# Mutating a nanobody against a small secreted fungal protein

The target, a small secreted protein from leotiomyceta (possibly one domain of it): MQYSTILAILATATSSLAAPLASAQPTWTIQDFQRTCATDGTSCNYSYAINTNDGSAATKCTYTVTGTSADPAARKAYQDVSCGNYRIGSTWSGQFGADHGFQTLSVVNGAKIVYPAYTDAQLASGGVVKPDQSYEAQPWP

The starting binder, a 112-residue nanobody: EVQLVESGGGLVQAGGSLRLSCVASGIRPFLAPMAWYRQPPGNERDWVATILQTTTLYADSVKGRFTVSRDNAKNTLYLQMNSLEPEDTATYYCWDIIKQIWGQGTLVTVSS

Computed backbone of the complex, before any changes:
């Protein structure tokens, strides 16, 4: 009867569990990254989630960075922003010219770090960056 | 410690193509922004190309001719150089933007 073969298939479900590289791979996904800045440069609001891809719920991060028109929030370095078990830092760089500005974040939990990076052009609309970006986490410290 | 080693340089005629490689050793592979620079003889290092996670950036002088890419499985950064010109003659360096580590360089000579 058909149901006997179904039971044999269920018994081999452990073959997918026998691929430990997927369960051991330390890949973090930054979901729905969004930076929304005031046009006068005085503030930027951040919203995104950190997914460790291990079955646990993603950690939601929201925070505001302040600046001035002379020292805009979009270019402001910051560090030690708390987001659940993570600490968040960021630097902006214009080292490749004004048309190629970019922001590099540090996202660290007590054991691992990723360095998400976004160009000014990717963030200029204030929209959600798609597709989501994923990073192999590195040992930290 | 991390070490960066470039390879693939050499002598090539104008109009030709060459692919450079940069291999990282030591700590885990390229997962953060990486860049290529070049230093023409007697000149300062000039930016060539940058790869963020998915986004690439190019200096105007190489846009459309050079392509930066990476292969995480091989821990290797690439620079594909097409339509080479004598002005592309330089020592080419990869640079880890986060760790601020330079490779040793690979010489590219483009003959007319």
């Amino acid at each position: 009867m058909q149901y006997s073969t179904i039971l044999a298939i269920l018994a081999t479900a452990t073959s997918s569990l026998a691929a430990p590289l997927a369960s051991a791979q330390p890949t973090w996904t930054i979901q729905d990254f969004q930076r929304t800045c005031a046009t006068d440069g005085t503030s930027c609001n951040y919203s995104y989630a950190i997914n460790t891809n291990d079955g646990s719920a993603a950690t939601k991060c929201t925070y505001t960075v302040t600046g001035t028109s002379a020292d805009p929030a979009a270019r402001k370095a910051y560090q030690d922003v708390s987001c659940g078990n993570y600490r968040i830092g960021s630097t902006w760089s214009g080292q490749f010219g004004a048309d190629h500005g970019f922001q590099t974040l540090s996202v660290v939990n007590g054991a691992k770090i990723v360095y998400p990076a976004y160009t000014d052009a990717q963030l200029a609309s204030g929209g959600v960056v798609k597709p989501d970006q994923s990073y192999e986490a590195q040992p930290w410290p | 410690e991390v070490q960066l080693v470039e390879s693939g340089g050499g002598l090539v005629q104008a109009g030709g193509s060459l692919r450079l490689s940069c291999v990282a050793s030591g700590i885990r592979p390229f997962l953060a922004p990486m860049a290529w620079y070049r230093q023409p003889p007697g000149n300062e290092r000039d930016w060539v190309a940058t790869i963020l996670q998915t986004t690439t950036l190019y200096a105007d002088s190489v846009k459309g001719r050079f392509t930066v890419s990476r292969d995480n499985a091989k821990n290797t950064l690439y620079l594909q150089m097409n339509s080479l010109e004598p002005e592309d003659t330089a020592t080419y360096y990869c640079w880890d933007i986060i760790k601020q580590i330079w490779g040793q360089g690979t010489l590219v000579t483009v003959s007319s």

Residues are numbered sequentially along each chain, without an antibody numbering scheme. The site was an aromatic-rich stretch of target strands and loops. The target's Phe96 met the binder's Ala35, Tyr37, Trp47, Thr50 and Ile97. The binder's CDR2 lay across the target's His100, Phe102, Ala117 and Tyr135, while CDR3 reached the target's Gln95 and Tyr115, and CDR1 touched its Gln138.

All structures and binding changes here came from computation, and none was measured.

Step 1. The L52F variant was predicted to keep the affinity of the starting design. In CDR2, Leu52 had rested against the target's Phe102, Ala117 and Tyr118. Phenylalanine kept the first two and traded Tyr118 for Thr119, while the binder's Thr55 lost its hydrogen bond to the target's Gln122. The patch apparently had room for a larger hydrophobe without rewarding it, and leucine stayed.

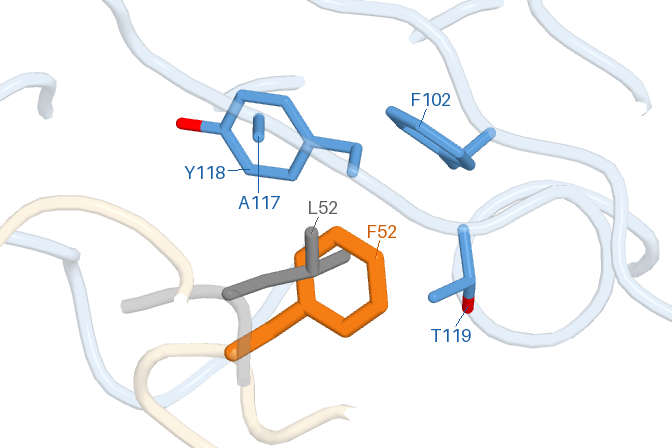
L52F beside the target's Phe102, Ala117, Tyr118 and Thr119, with the old side chain gray, the new one orange and target residues blue. Throughout, dashed lines are the polar contacts of just the one model drawn; the discussion ignores those that don't recur across predictions.

Step 2. After L52A, the binder showed a large loss in predicted affinity. No reliable pose emerged, so there were no new contacts to read. A methyl group probably could not cover the target's Phe102 and Ala117 as leucine and phenylalanine had. The mutation was dropped.

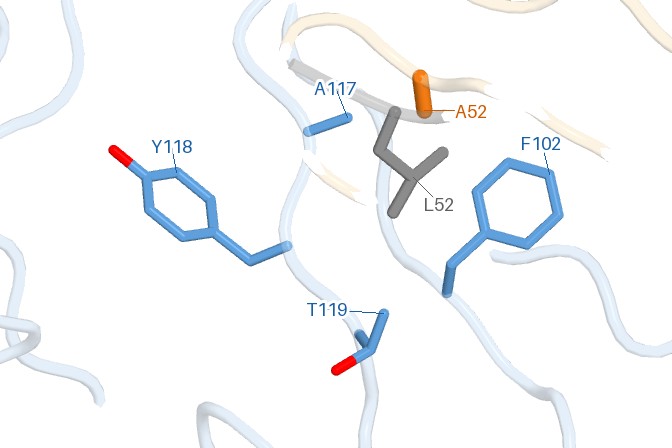
L52A with the target's Phe102, Ala117, Tyr118 and Thr119.

Step 3. With L57M, the binder's modelled engagement with the target was enhanced. Leu57 in CDR2 had touched only the target's His100, whereas methionine also reached Phe102 and Thr119. Its longer, flexible side chain may have settled onto surface that branched leucine missed. CDR1 contacts shifted too, bringing the binder's Arg28 against the target's Pro139. This became the running best.

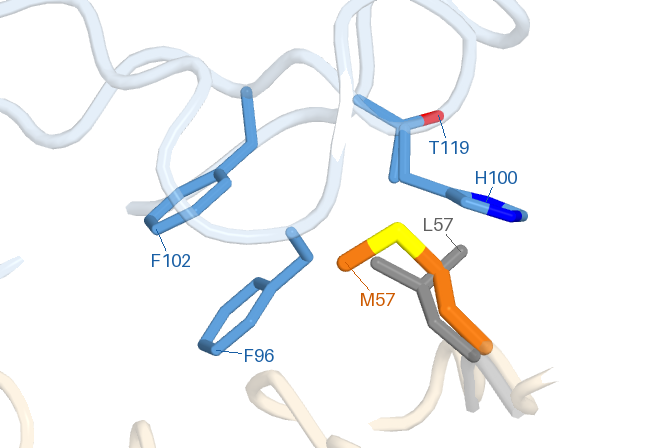
L57M among the target's Phe96, His100, Phe102 and Thr119.

Step 4. The P33N variant was predicted to gain affinity for the target. Pro33 in CDR1 had made no lasting contact, but asparagine formed a hydrogen bond to the backbone of the target's Tyr115. The neighbouring binder residue, Ala32, also came to rest on the target's Tyr135. The new bond plausibly helped, as might freeing the loop from proline's rigid ring. Asn33 joined Met57 in the running best.

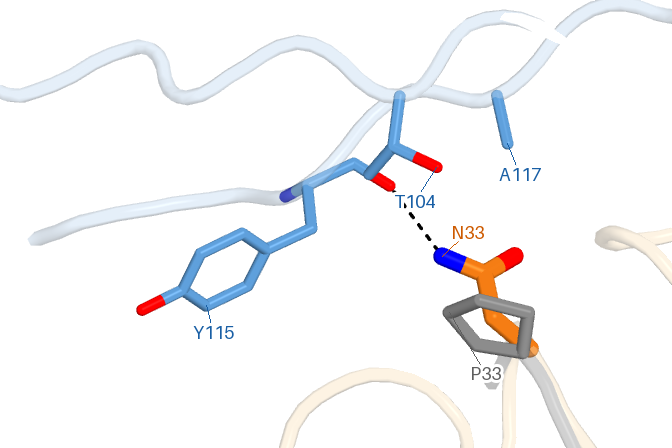
P33N near the target's Thr104, Tyr115 and Ala117.

Step 5. After R28G, computed affinity was on a par with the running best. Arg28 in CDR1 had leaned on the target's Gln25 and formed a salt bridge with its Glu136, and glycine kept neither contact. Salt bridges at an interface's edge often add little because water competes for both charges, which may have applied here. Arginine was retained.

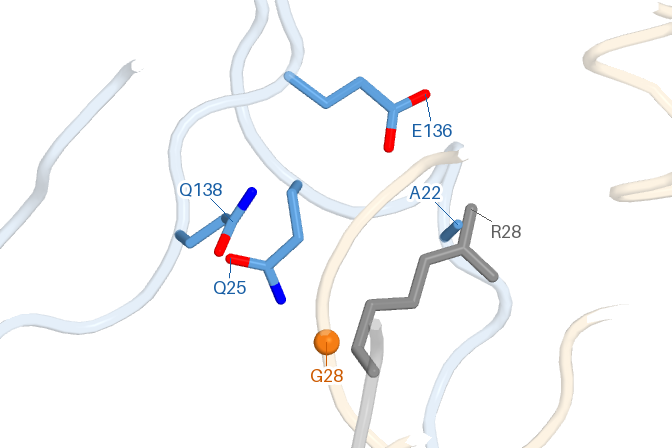
R28G with the target's Ala22, Gln25, Glu136 and Gln138.

Step 6. With F30Y, predicted engagement was preserved. Phe30 in CDR1 had only grazed the target's Glu136 and Gln138. Tyrosine sat against both, added Tyr135 and hydrogen-bonded to the Glu136 backbone. However, the binder's Ala32 lost its own contact with Tyr135, which may have offset those additions. The running best stood.

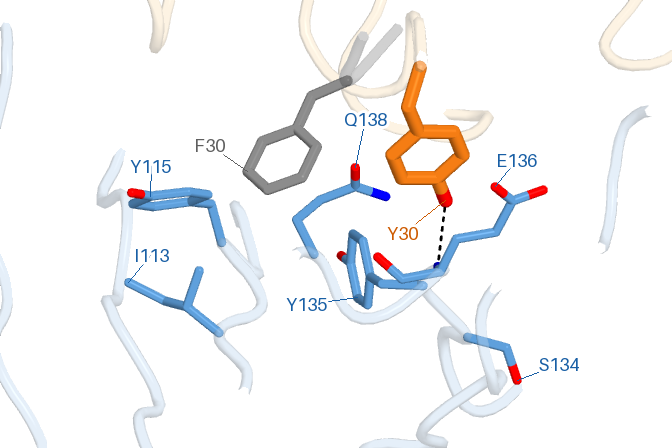
F30Y near the target's Tyr115, Ser134, Tyr135, Glu136 and Gln138.

Step 7. The F30N+Q53H variant was predicted to gain affinity. Asn30 settled against the target's Gln138, which phenylalanine had merely brushed. In CDR2, His53 kept glutamine's hydrogen bond to the target's Ser134 backbone and its contact with Tyr135, and added Gln133. Polar side chains seem a reasonable match for this largely polar strand and loop, but the mutations arrived together, so neither could be credited alone. Both entered the running best.

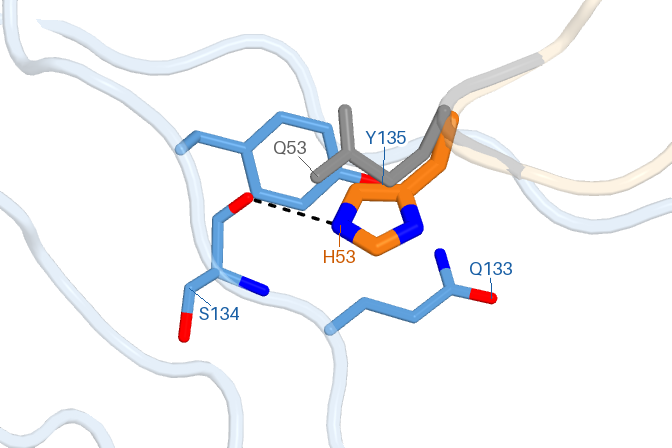
Q53H alongside the target's Gln133, Ser134 and Tyr135.

Step 8. After N33Y, the binder showed a large loss in predicted affinity. Tyrosine still hydrogen-bonded to the backbone of the target's Tyr115 and now pressed against that residue too. Yet the binder's Asn30, Ala32 and His53 lost their contacts with the target's Gln138, Tyr135 and Gln133, respectively. The bulky ring probably nudged the surrounding loops out of place. Asn33 stayed.

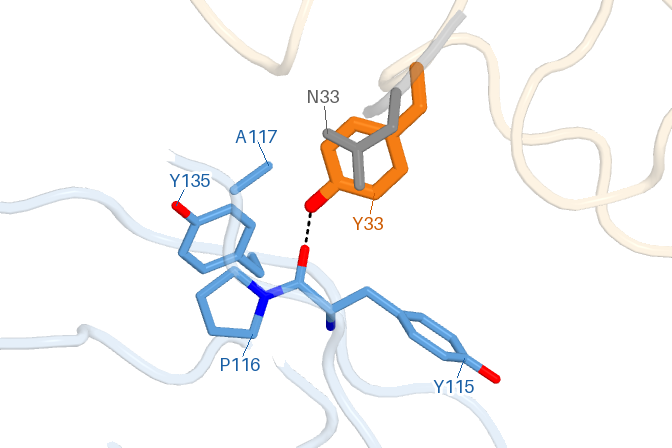
N33Y with the target's Tyr115, Pro116, Ala117 and Tyr135.

Step 9. With H53N, modelled engagement was preserved. Asparagine reproduced histidine's contacts with the target's Gln133 and Tyr135, along with the bond to the Ser134 backbone. Glutamine had made that bond too, suggesting that several polar side chains could do this job. His53 remained in the running best.

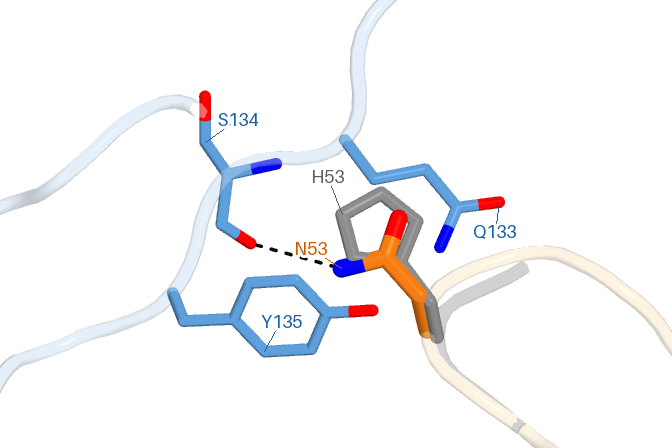
H53N alongside the target's Gln133, Ser134 and Tyr135.

Step 10. The W95L variant was expected to match the affinity of the running best. Trp95 in CDR3 had lain against the target's Gln95, while leucine made no consistent contact. Elsewhere, the binder's Met57 picked up the target's Phe96. Either that compensated or the tryptophan contact had mattered little. The mutation was not kept.

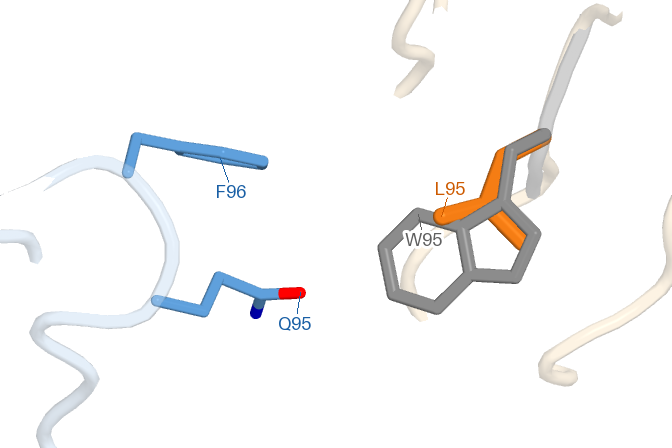
W95L near the target's Gln95 and Phe96.

Step 11. After Y58F, predicted affinity was level with the running best. This CDR2 position only skimmed the target's His100 with either side chain, so the tyrosine hydroxyl presumably had no role at the interface. Tyr58 stayed.

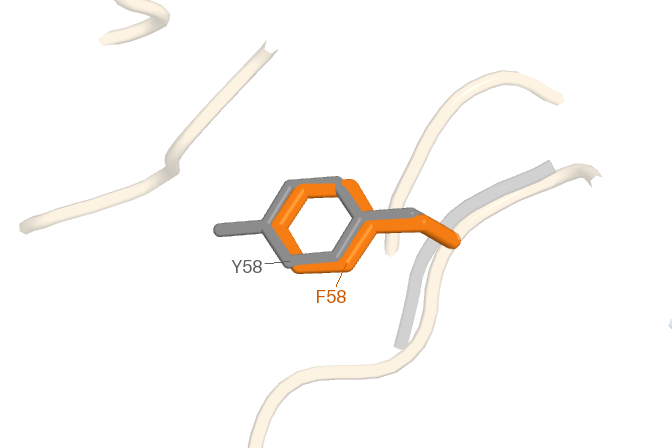
Y58F, with no target residue near enough to be drawn.

Step 12. With I98F, modelled engagement was severely impaired. Ile98 in CDR3 had packed against the target's Tyr115, and phenylalanine kept that contact while adding Thr104. The binder's Thr55 gained the target's Thr119, and its Asn30 lost the target's Gln138. These modest changes did not explain so large a drop, though the rigid ring may have fitted poorly. Isoleucine was retained.

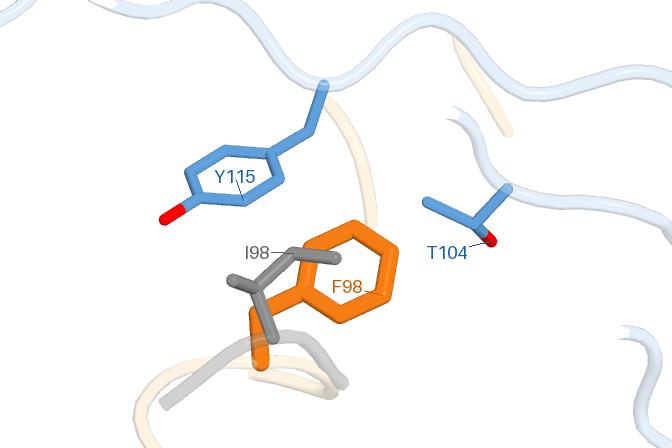
I98F against the target's Thr104 and Tyr115.

Step 13. The R28G+P29A variant was predicted to keep the affinity of the running best. Removing the arginine cost a contact with the target's Pro139 and left Gly28 just brushing Gln138. Ala29 grazed the target's Gln138, much as proline had. As in step 5, this end of CDR1 seemed to carry little of the interface. Neither mutation was carried forward.

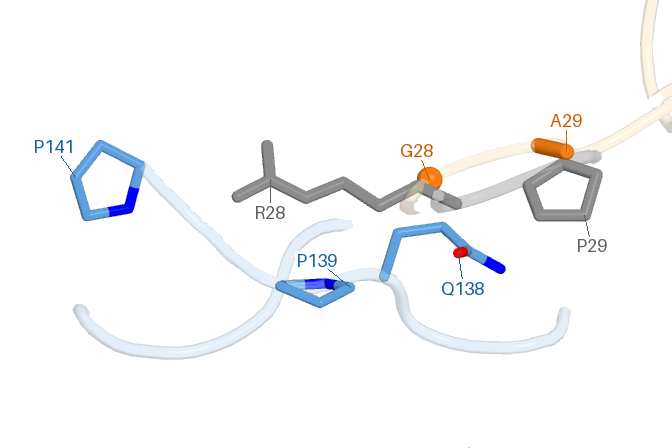
R28G+P29A near the target's Gln138, Pro139 and Pro141.

Step 14. After T50V, computed affinity was about unchanged. Threonine and valine are nearly the same shape, and at this CDR2 position both rested on the target's Phe96. The binder's Trp95 slipped off the target's Gln95. Shape probably counted for more here than the hydroxyl did, and Thr50 stayed.

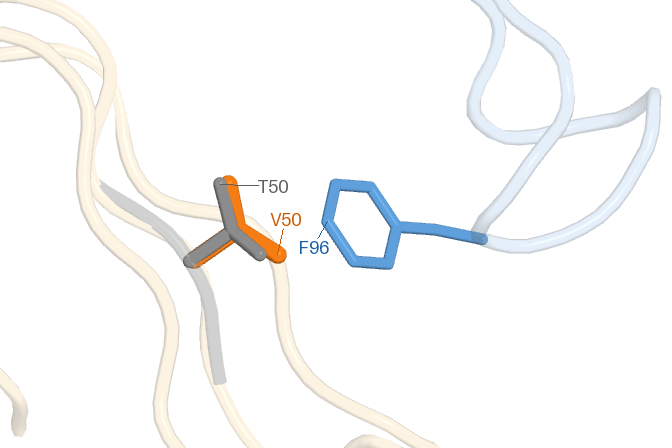
T50V against the target's Phe96.

Step 15. With N33Y+I97V, predicted engagement was badly impaired. Tyr33 kept the backbone bond to the target's Tyr115 and spread over Tyr115, Ala117 and Tyr135, but the binder's Asn30 and Ala32 again lost their partners. In CDR3, the shorter Val97 held the target's Phe102 but no longer reached Phe96. N33Y alone had already caused a large predicted loss, so the effect of I97V could not be separated. Both were dropped.

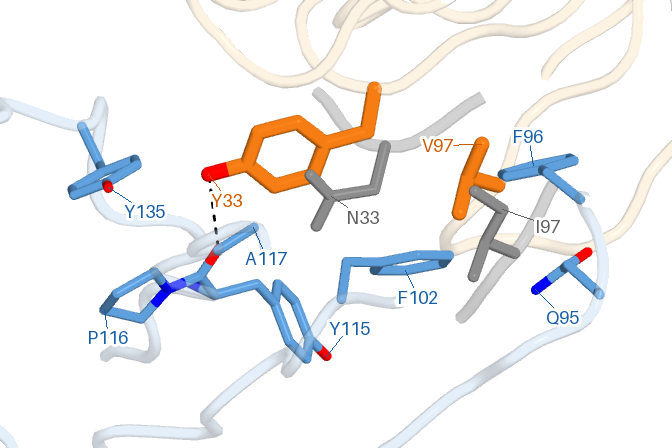
N33Y+I97V with the target's Phe96, Phe102, Tyr115, Ala117 and Tyr135.

Step 16. The R28V variant was expected to hold the affinity of the running best. Valine kept arginine's contact with the target's Pro139 and added Gln25 and Gln138. With arginine, glycine and valine all faring alike, contacts at this position appeared to count for little. Arg28 stayed.

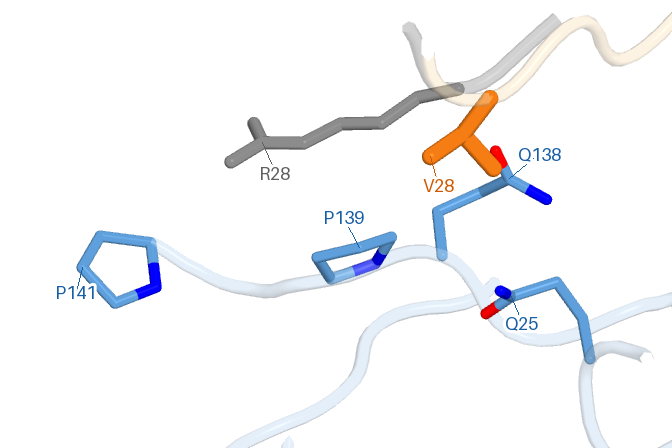
R28V near the target's Gln25, Gln138, Pro139 and Pro141.

Step 17. After L52E, the binder showed a loss in predicted affinity. It adopted a different pose, in which glutamate had left the target's Phe102 and Ala117 and only brushed Tyr115. Burying a charge against that nonpolar patch would be costly, which likely drove the rearrangement. Leucine was kept.

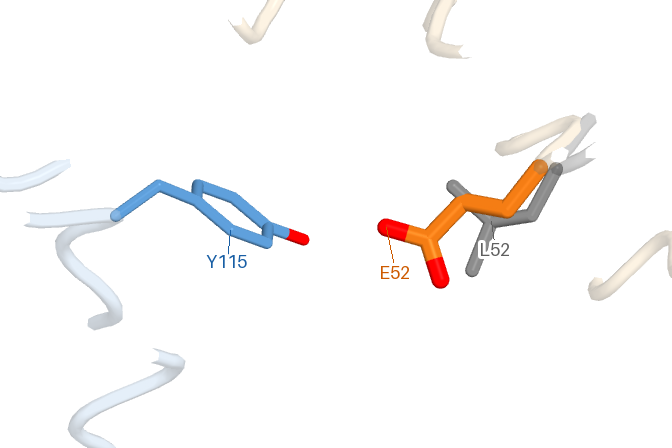
L52E near the target's Tyr115, with the old binder laid onto the new pose.

The best design overall came from step 7 and carried F30N+P33N+Q53H+L57M. Its predicted binding was far better than the starting design's, and its interface was modelled with confidence.

Its sequence: EVQLVESGGGLVQAGGSLRLSCVASGIRPNLANMAWYRQPPGNERDWVATILHTTTMYADSVKGRFTVSRDNAKNTLYLQMNSLEPEDTATYYCWDIIKQIWGQGTLVTVSS

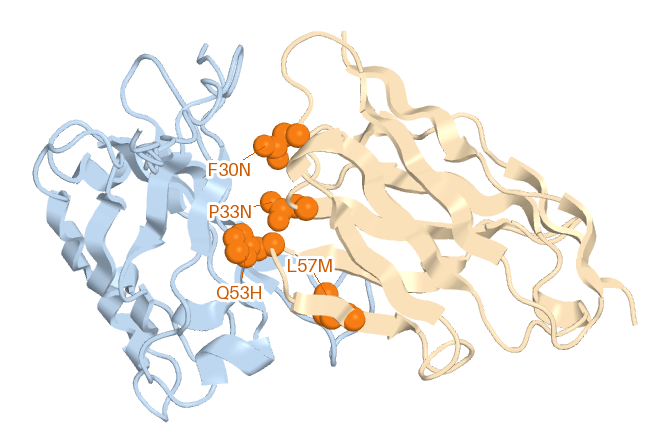
The final complex, with the target pale blue, the binder pale orange and the side chains that differ from the start as orange spheres.

What this target wanted, according to the predictions, was close coverage of its aromatic patch. The binder's Ala35, Tyr37, Trp47, Thr50 and Ile97 surrounded the target's Phe96, and valine also served at position 50. The predictions favored a sizeable hydrophobe, leucine or phenylalanine, at binder position 52 over the target's Phe102 and Ala117. They preferred methionine to leucine at 57, beside the target's His100 and Thr119, and isoleucine to phenylalanine at 98, against its Tyr115.

Around that core, they favored compact polar side chains that could bond to the target's backbone: asparagine at binder position 33 for Tyr115, and histidine or asparagine at 53 for Ser134. Asn30 was favored only as part of a pair with His53. Binder positions 28, 29, 58 and 95 tolerated the substitutions tried.

The changes to avoid were shrinking position 52 to alanine, giving it a negative charge, and placing the bulky rings tyrosine at 33 or phenylalanine at 98. Both rings added contacts of their own and still sharply lowered predicted affinity.